# Substitutions in a minibinder against a bacterial cyclic nucleotide-binding domain protein

The starting design is a helical, 71-residue minibinder that lays its first helix against a bacterial cyclic nucleotide-binding domain-containing protein. All structures and outcomes here come from computation, not from experiment.

Target sequence: MYEIAERTQTVSKRKGWRKMENASMLEFHADDIILKEGGTYEEMYKIISGSVAVYIRYGEKEEHLIGIYSKSKCFGETNVFSSQPSIYTVVAYGDVCLMRITKDSLEEFIRRNPRNAIDIMQNMVHTNMLMQKNIDLLLDDIYEKRDINKRRTEEMKDKIRQYRMNGFNLLGV

Starting design: MVTRKEVKDGLRYVLFMISGNDEIINRADSLLDDKDISDDDYIKEGKKVFELVEESGYDLGVADYFIENIN

Modelled complex:
């Protein structure tokens, strides 16, 4: 069960003119985990201030920093547009303010400023292109390793073939 | 009475809902990052940002609230 502690968020305590408009605002401090790899979430975020660090295998020997995302960037869109577990851990890089977008709030977010839909689509296209580039790099590595292994196998077969033809002449049988 | 914290949250909401308008975004960002401004001046400058949001044709309830309640 995915659980965000909305009652501990400062947004739910805010007074004022438009409580509903502030209910999505979340504040995090350095090293707070916002999304955890393998977790199930139904929300995405826009960074309003500060930065987040995006990792795979966070806290493990094989930890990799994917990038630092700063204000105006979004993350977690796959949580809203798919039902897959998060493939990244996202960690606050200092003090950060995020605005939460859920499936329920997405239509209003776009309706109030249709440019927001274009921005989300541009982020998704960029992610697609990055993933395709990563796939191409991995395929090149695989083909290079196959070519090296094939050459080594053929060299070994040639040495064995020559040994079988000439080896009986050494030290006699 | 409108507080600095309320104006700060309003500016954050403006930055959430508005993209593609550099004048509004740059003014809101600059005010959020300003650590040396007095609370009174912060609130007055915040009102100018909300007025710009209104003048630019955005229909955001946050701008209406602050325009009406800051003197």
């Amino acid at each position: 069960m995915y659980e965000i502690a909305e009652r501990t968020q400062t947004v739910s305590k805010r007074k004022g003119w438009r409580k509903m408009e502030n209910a999505s605002m979340l504040e995090f401090h350095a090293d707070d985990i916002i999304l955890k790899e393998g977790g199930t979430y139904e929300e995405m975020y826009k960074i309003i201030s500060g930065s987040v660090a995006v990792y795979i295998r966070y806290g493990e020997k094989e930890e990799h920093l994917i990038g630092i995302y700063s204000k105006s960037k979004c993350f977690g869109e796959t949580n809203v547009f798919s039902s897959q577990p998060s493939i990244y851990t996202v960690v606050a890089y200092g003090d950060v303010c995020l605005m939460r977008i859920t499936k329920d709030s997405l239509e209003e977010f776009i309706r109030r400023n249709p440019r927001n839909a274009i921005d989300i689509m541009q982020n998704m296209v960029h992610t697609n292109m990055l993933m395709q580039k990563n796939i191409d790099l991995l395929l090149d590595d695989i083909y290079e390793k196959r070519d090296i292994n094939k050459r080594r196998t053929e060299e070994m077969k040639d040495k064995i073939r020559q040994y079988r033809m000439n080896g009986f002449n050494l030290l006699g049988v | 009475m409108v507080t600095r914290k309320e104006v700060k949250d309003g500016l954050r909401y403006v930055l959430f809902m508005i993209s593609g308008n550099d004048e509004i975004i740059n003014r809101a960002d600059s005010l959020l990052d300003d650590k040396d401004i007095s609370d009174d001046d912060y609130i007055k400058e915040g009102k100018k940002v909300f007025e710009l949001v209104e003048e630019s044709g955005y229909d955001l309830g946050v701008a209406d609230y602050f325009i009406e309640n800051i003197n």

Binder Arg12, Tyr13, Leu15 and Phe16 cover a largely hydrophobic strand surface that includes target Met25, Ile48 and Met99. The end of helix 1 meets target Phe109 and Arg112, while helix 4 rests against target Trp17.

## Trial 1: glutamate 6 to aspartate

Binder Glu6, in helix 1, only grazes target Trp17. Shortening it leaves predicted binding essentially unchanged, and the starting design stays. Asp6 forms a salt bridge with target Arg18, and binder Asp59 gains one with target Lys13, but these pairs apparently add little.

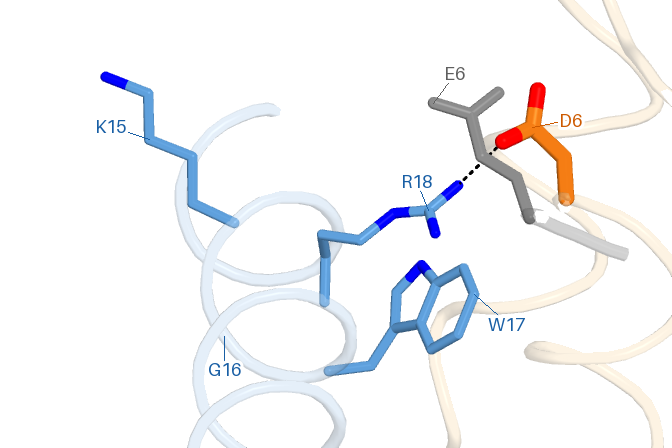
Glutamate 6 to aspartate, with the old side chain gray, the new one orange, and target residues including Trp17 and Arg18 blue. The close-ups each come from a single predicted structure, whose polar contacts are dashed; a bond that most other predictions lack is treated as absent in the text.

## Trial 2: methionine 17 to tyrosine

Near the end of helix 1, binder Met17 lies against target Phe109 and Arg112, and its backbone hydrogen-bonds to target Asn113 and Asn116. The substitution is predicted to boost binding greatly and gives the best design so far. Tyr17 keeps the same partners, so the gain may come from a broad, rigid ring fitting them better than a flexible chain.

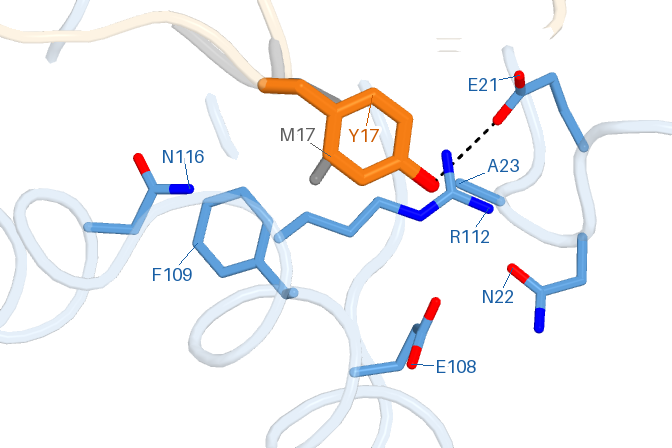
Methionine 17 to tyrosine, near target Glu21, Phe109, Arg112 and Asn116.

## Trial 3: glutamate 6 to aspartate

With Tyr17 in place, binder Glu6 has no persistent target contact. Changing it to aspartate ranks lower and is dropped. Asp6 again pairs with target Arg18, which does not explain the decline, but shows that an added salt bridge need not improve a design.

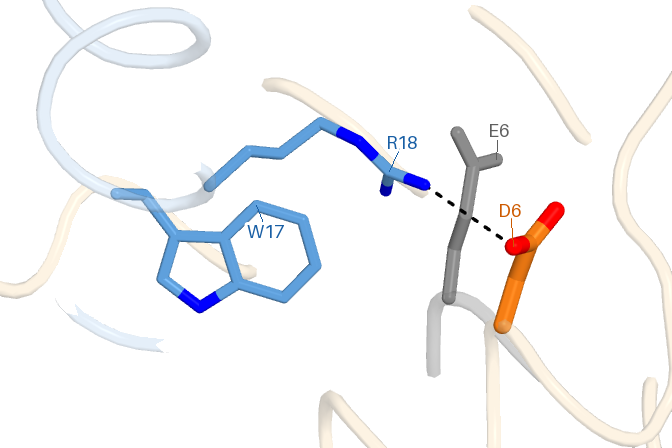
Glutamate 6 to aspartate, beside target Trp17 and Arg18.

## Trial 4: serine 19 to leucine

Binder Ser19, in the loop after helix 1, hydrogen-bonds to target Asp119 and, through its backbone, to target Asn113. Predicted binding is far weaker with leucine. The variant cannot be placed reliably on the target, plausibly because a bulky hydrocarbon cannot replace a small hydroxyl group in this polar spot.

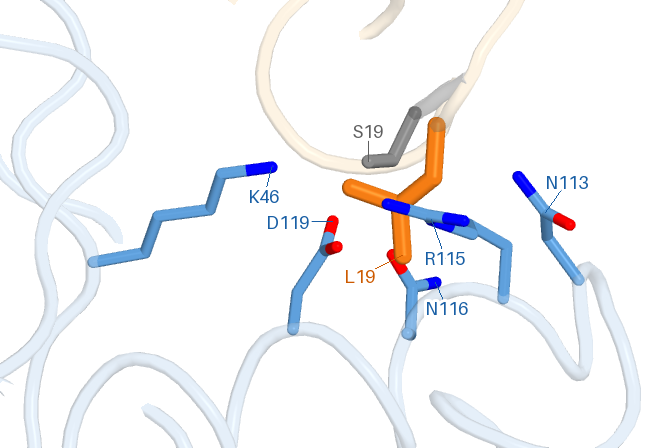
Serine 19 to leucine, overlaid on the earlier pose, with target Asn113 and Asp119.

## Trial 5: tyrosine 17 to aspartate

The ring of binder Tyr17 rests against target Phe109 and Arg112. The aspartate variant is predicted to bind much worse. Asp17 keeps the backbone hydrogen bonds and forms a salt bridge with Arg112, but loses the packing. Taken with the methionine result, this suggests that the site rewards broad contact over charge pairing.

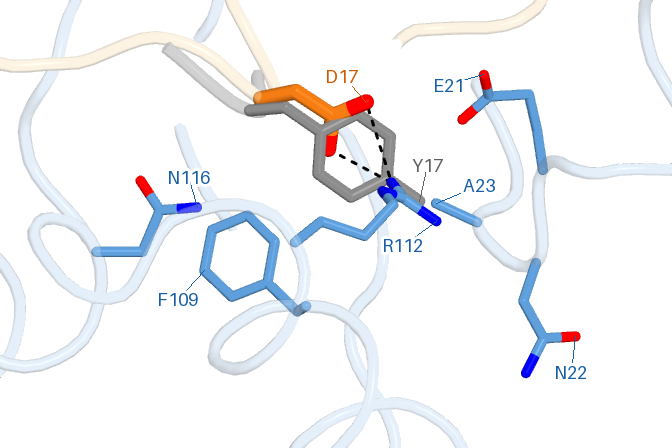
Tyrosine 17 to aspartate, near target Phe109, Arg112 and Asn116.

## Trial 6: phenylalanine 16 to leucine

Binder Phe16, in helix 1, nestles among target Lys46, Ile48, Met99, Ile101 and Phe109, with a backbone hydrogen bond to Lys46. Leucine is predicted to diminish binding sharply. No dependable pose emerges, but leucine, though hydrophobic, probably lacks the size and flat shape to fill this pocket.

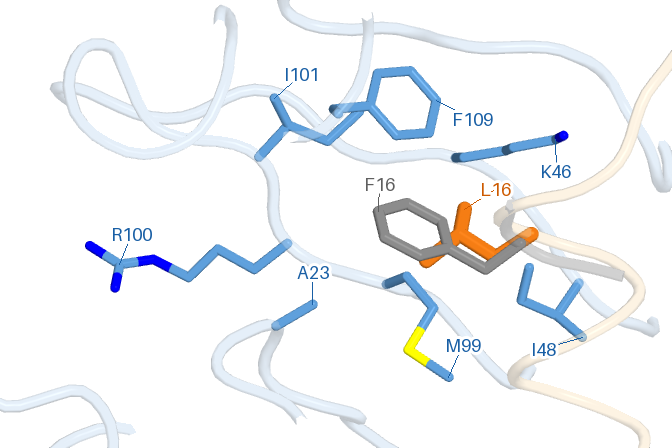
Phenylalanine 16 to leucine, overlaid on the earlier pose, among target Lys46, Ile48, Met99, Ile101 and Phe109.

## Trial 7: tyrosine 65 to alanine

Binder Tyr65, in helix 4, leans on target Trp17. The alanine variant ranks lower. Ala65 makes no lasting contact, and the binder shifts: its Tyr13 leaves target Glu21, while its Asp59 gains a backbone hydrogen bond to target Arg112. The ring likely helps seat helix 4.

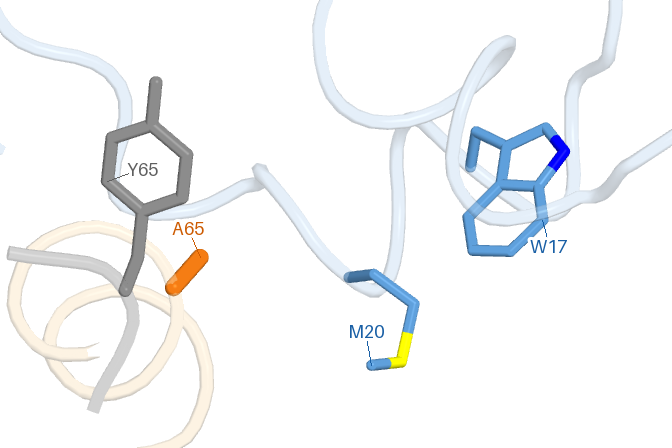
Tyrosine 65 to alanine, beside target Trp17 and Met20.

## Trial 8: leucine 60 to tryptophan

Binder Leu60, in the loop before helix 4, just brushes target Arg112. With tryptophan, predicted binding is weaker. Trp60 makes the same marginal contact and the pose moves, so the extra bulk seems to disturb the fit without adding useful packing.

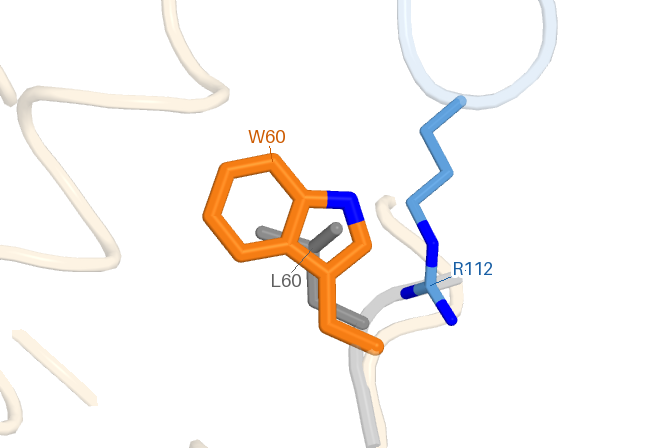
Leucine 60 to tryptophan, next to target Arg112.

## Trial 9: tyrosine 65 to phenylalanine

This substitution removes only the hydroxyl from binder Tyr65, whose ring contacts target Trp17. The result is predicted to bind worse. Phe65 touches target Arg14 and Trp17 in a shifted pose, where binder Tyr13 trades target Met99 for Met20 and binder Asp9 approaches the like-charged target Glu21. Since alanine also moves the binder, the whole tyrosine may help set its orientation.

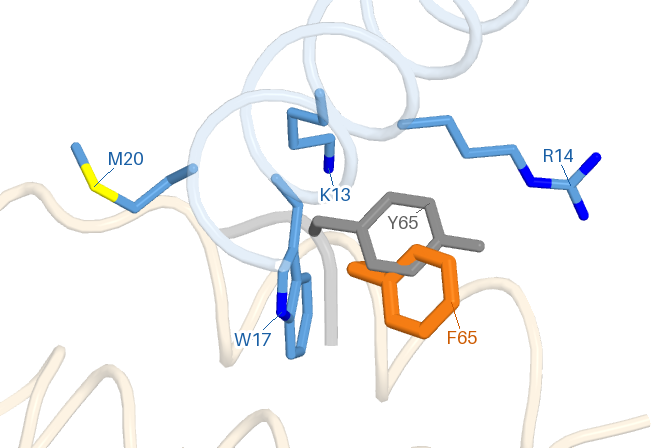
Tyrosine 65 to phenylalanine, near target Arg14, Trp17 and Met20.

## Trial 10: arginine 12 to methionine

Binder Arg12, in helix 1, stretches across target Met25, Ile48 and Cys97 and forms a salt bridge with target Glu27. Methionine ranks far lower. Met12 retains Met25 and Cys97 but loses Ile48 and the salt bridge, and binder Tyr13 loses target Met99. Arginine probably suits this site by combining reach with a charged tip.

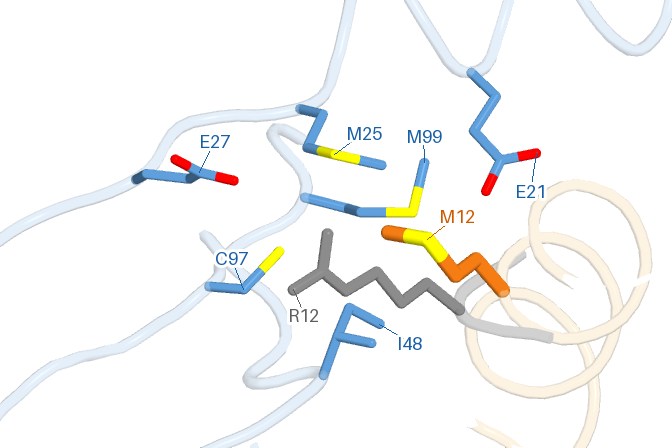
Arginine 12 to methionine, with target Met25, Glu27, Ile48 and Cys97.

## Trial 11: leucine 15 to alanine

Binder Leu15, in helix 1, contacts target Ile48, and its backbone hydrogen-bonds to target Lys46. Trimming it to alanine is predicted to diminish binding severely. The variant's placement is uncertain. Alanine could make the same backbone bond, so lost hydrophobic bulk is the likelier cause.

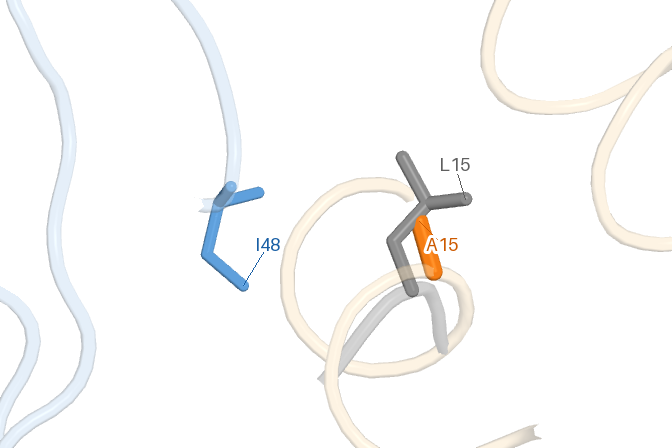
Leucine 15 to alanine, overlaid on the earlier pose, beside target Ile48.

## Trial 12: aspartate 36 to serine

Binder Asp36 sits in a loop with no stable target contact. Predicted binding is stronger with serine, which joins Tyr17 in the best design so far. Ser36 does not engage the target either, so contacts leave the gain unexplained; an effect on loop shape or overall charge is possible.

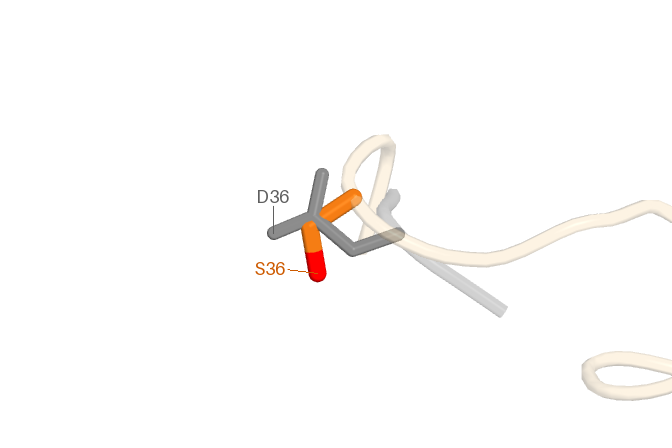
Aspartate 36 to serine, with no target residue near enough to draw.

## Trial 13: tyrosine 13 to lysine

Binder Tyr13, in helix 1, now touches target Trp17, Glu21, Met25 and Met99 and hydrogen-bonds to the backbone of target Ala23. The lysine variant is predicted to bind far worse. Lys13 reaches only target Met20 and Met99. Binder Tyr17 also loses a hydrogen bond to target Glu21, and binder Tyr65 leaves target Trp17, suggesting that Tyr13 organizes the interface around it.

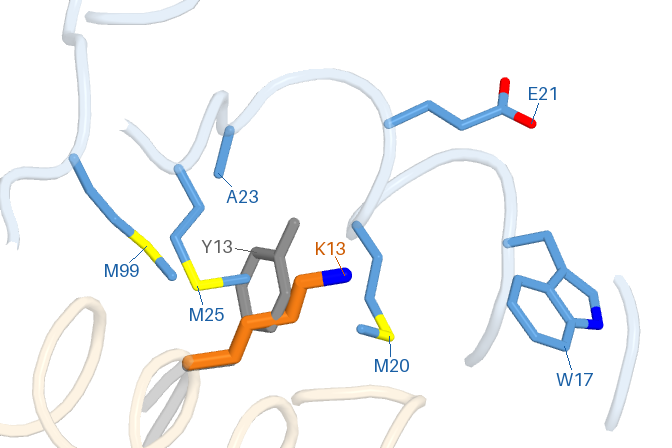
Tyrosine 13 to lysine, among target Trp17, Met20, Glu21, Ala23, Met25 and Met99.

## Trial 14: arginine 12 to asparagine

Binder Arg12 still spans target Met25, Ile48 and Cys97 and pairs with target Glu27. Asparagine makes predicted binding much weaker. No trustworthy pose results; a short, neutral side chain presumably supplies neither the packing nor the charge.

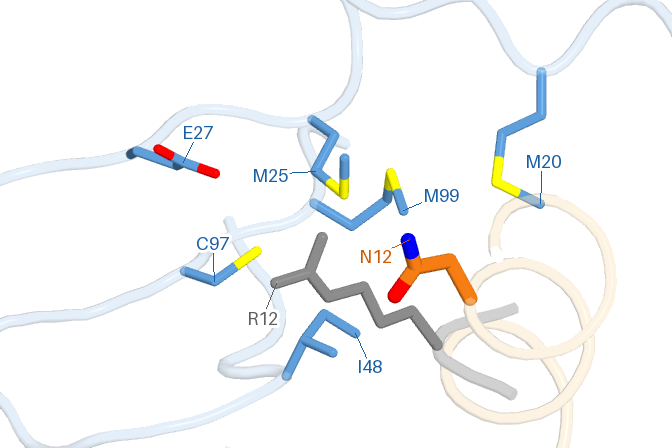
Arginine 12 to asparagine, overlaid on the earlier pose, with target Met25, Glu27, Ile48 and Cys97.

## Trial 15: glycine 61 to proline

Binder Gly61, at the start of helix 4, makes only glancing contact with target Trp17. Proline ranks higher and is kept. Pro61 sits against target Arg112, and its ring may also steady the helix's first turn, where proline is generally well tolerated.

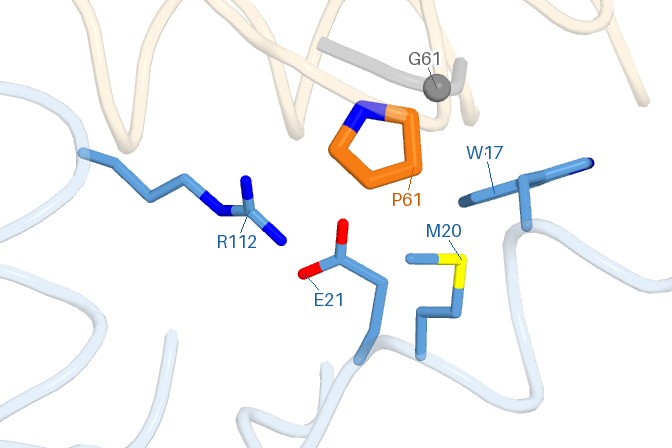
Glycine 61 to proline, near target Trp17 and Arg112.

## What this target wants from a binder

The overall best design carries methionine 17 to tyrosine, aspartate 36 to serine and glycine 61 to proline. It is predicted to bind far better than the start, with a confidently modelled interface.

Final design: MVTRKEVKDGLRYVLFYISGNDEIINRADSLLDDKSISDDDYIKEGKKVFELVEESGYDLPVADYFIENIN

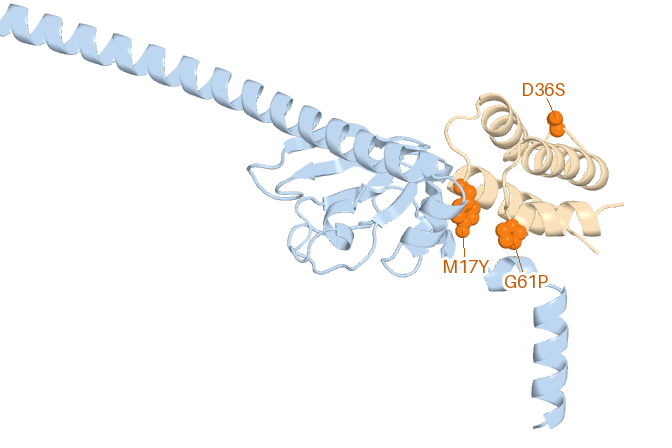
The final complex, with the target pale blue, the binder pale orange and the substituted side chains as orange spheres.

The predictions favor an interface carried by binder helix 1. Position 12 prefers a long, positive side chain that reaches target Glu27. Tyr13, Leu15 and Phe16 supply aromatic and hydrophobic bulk over target Met25, Ile48 and Met99, while position 17 does best with tyrosine against target Phe109 and Arg112.

Around this core, the predictions favor a binder with small, polar Ser19 beside target Asp119, Pro61 against target Arg112, Tyr65 on target Trp17 and, for unclear reasons, Ser36. They argue against shrinking the helix 1 anchors, adding bulk at binder positions 19 or 60, and trading aromatic packing for charge.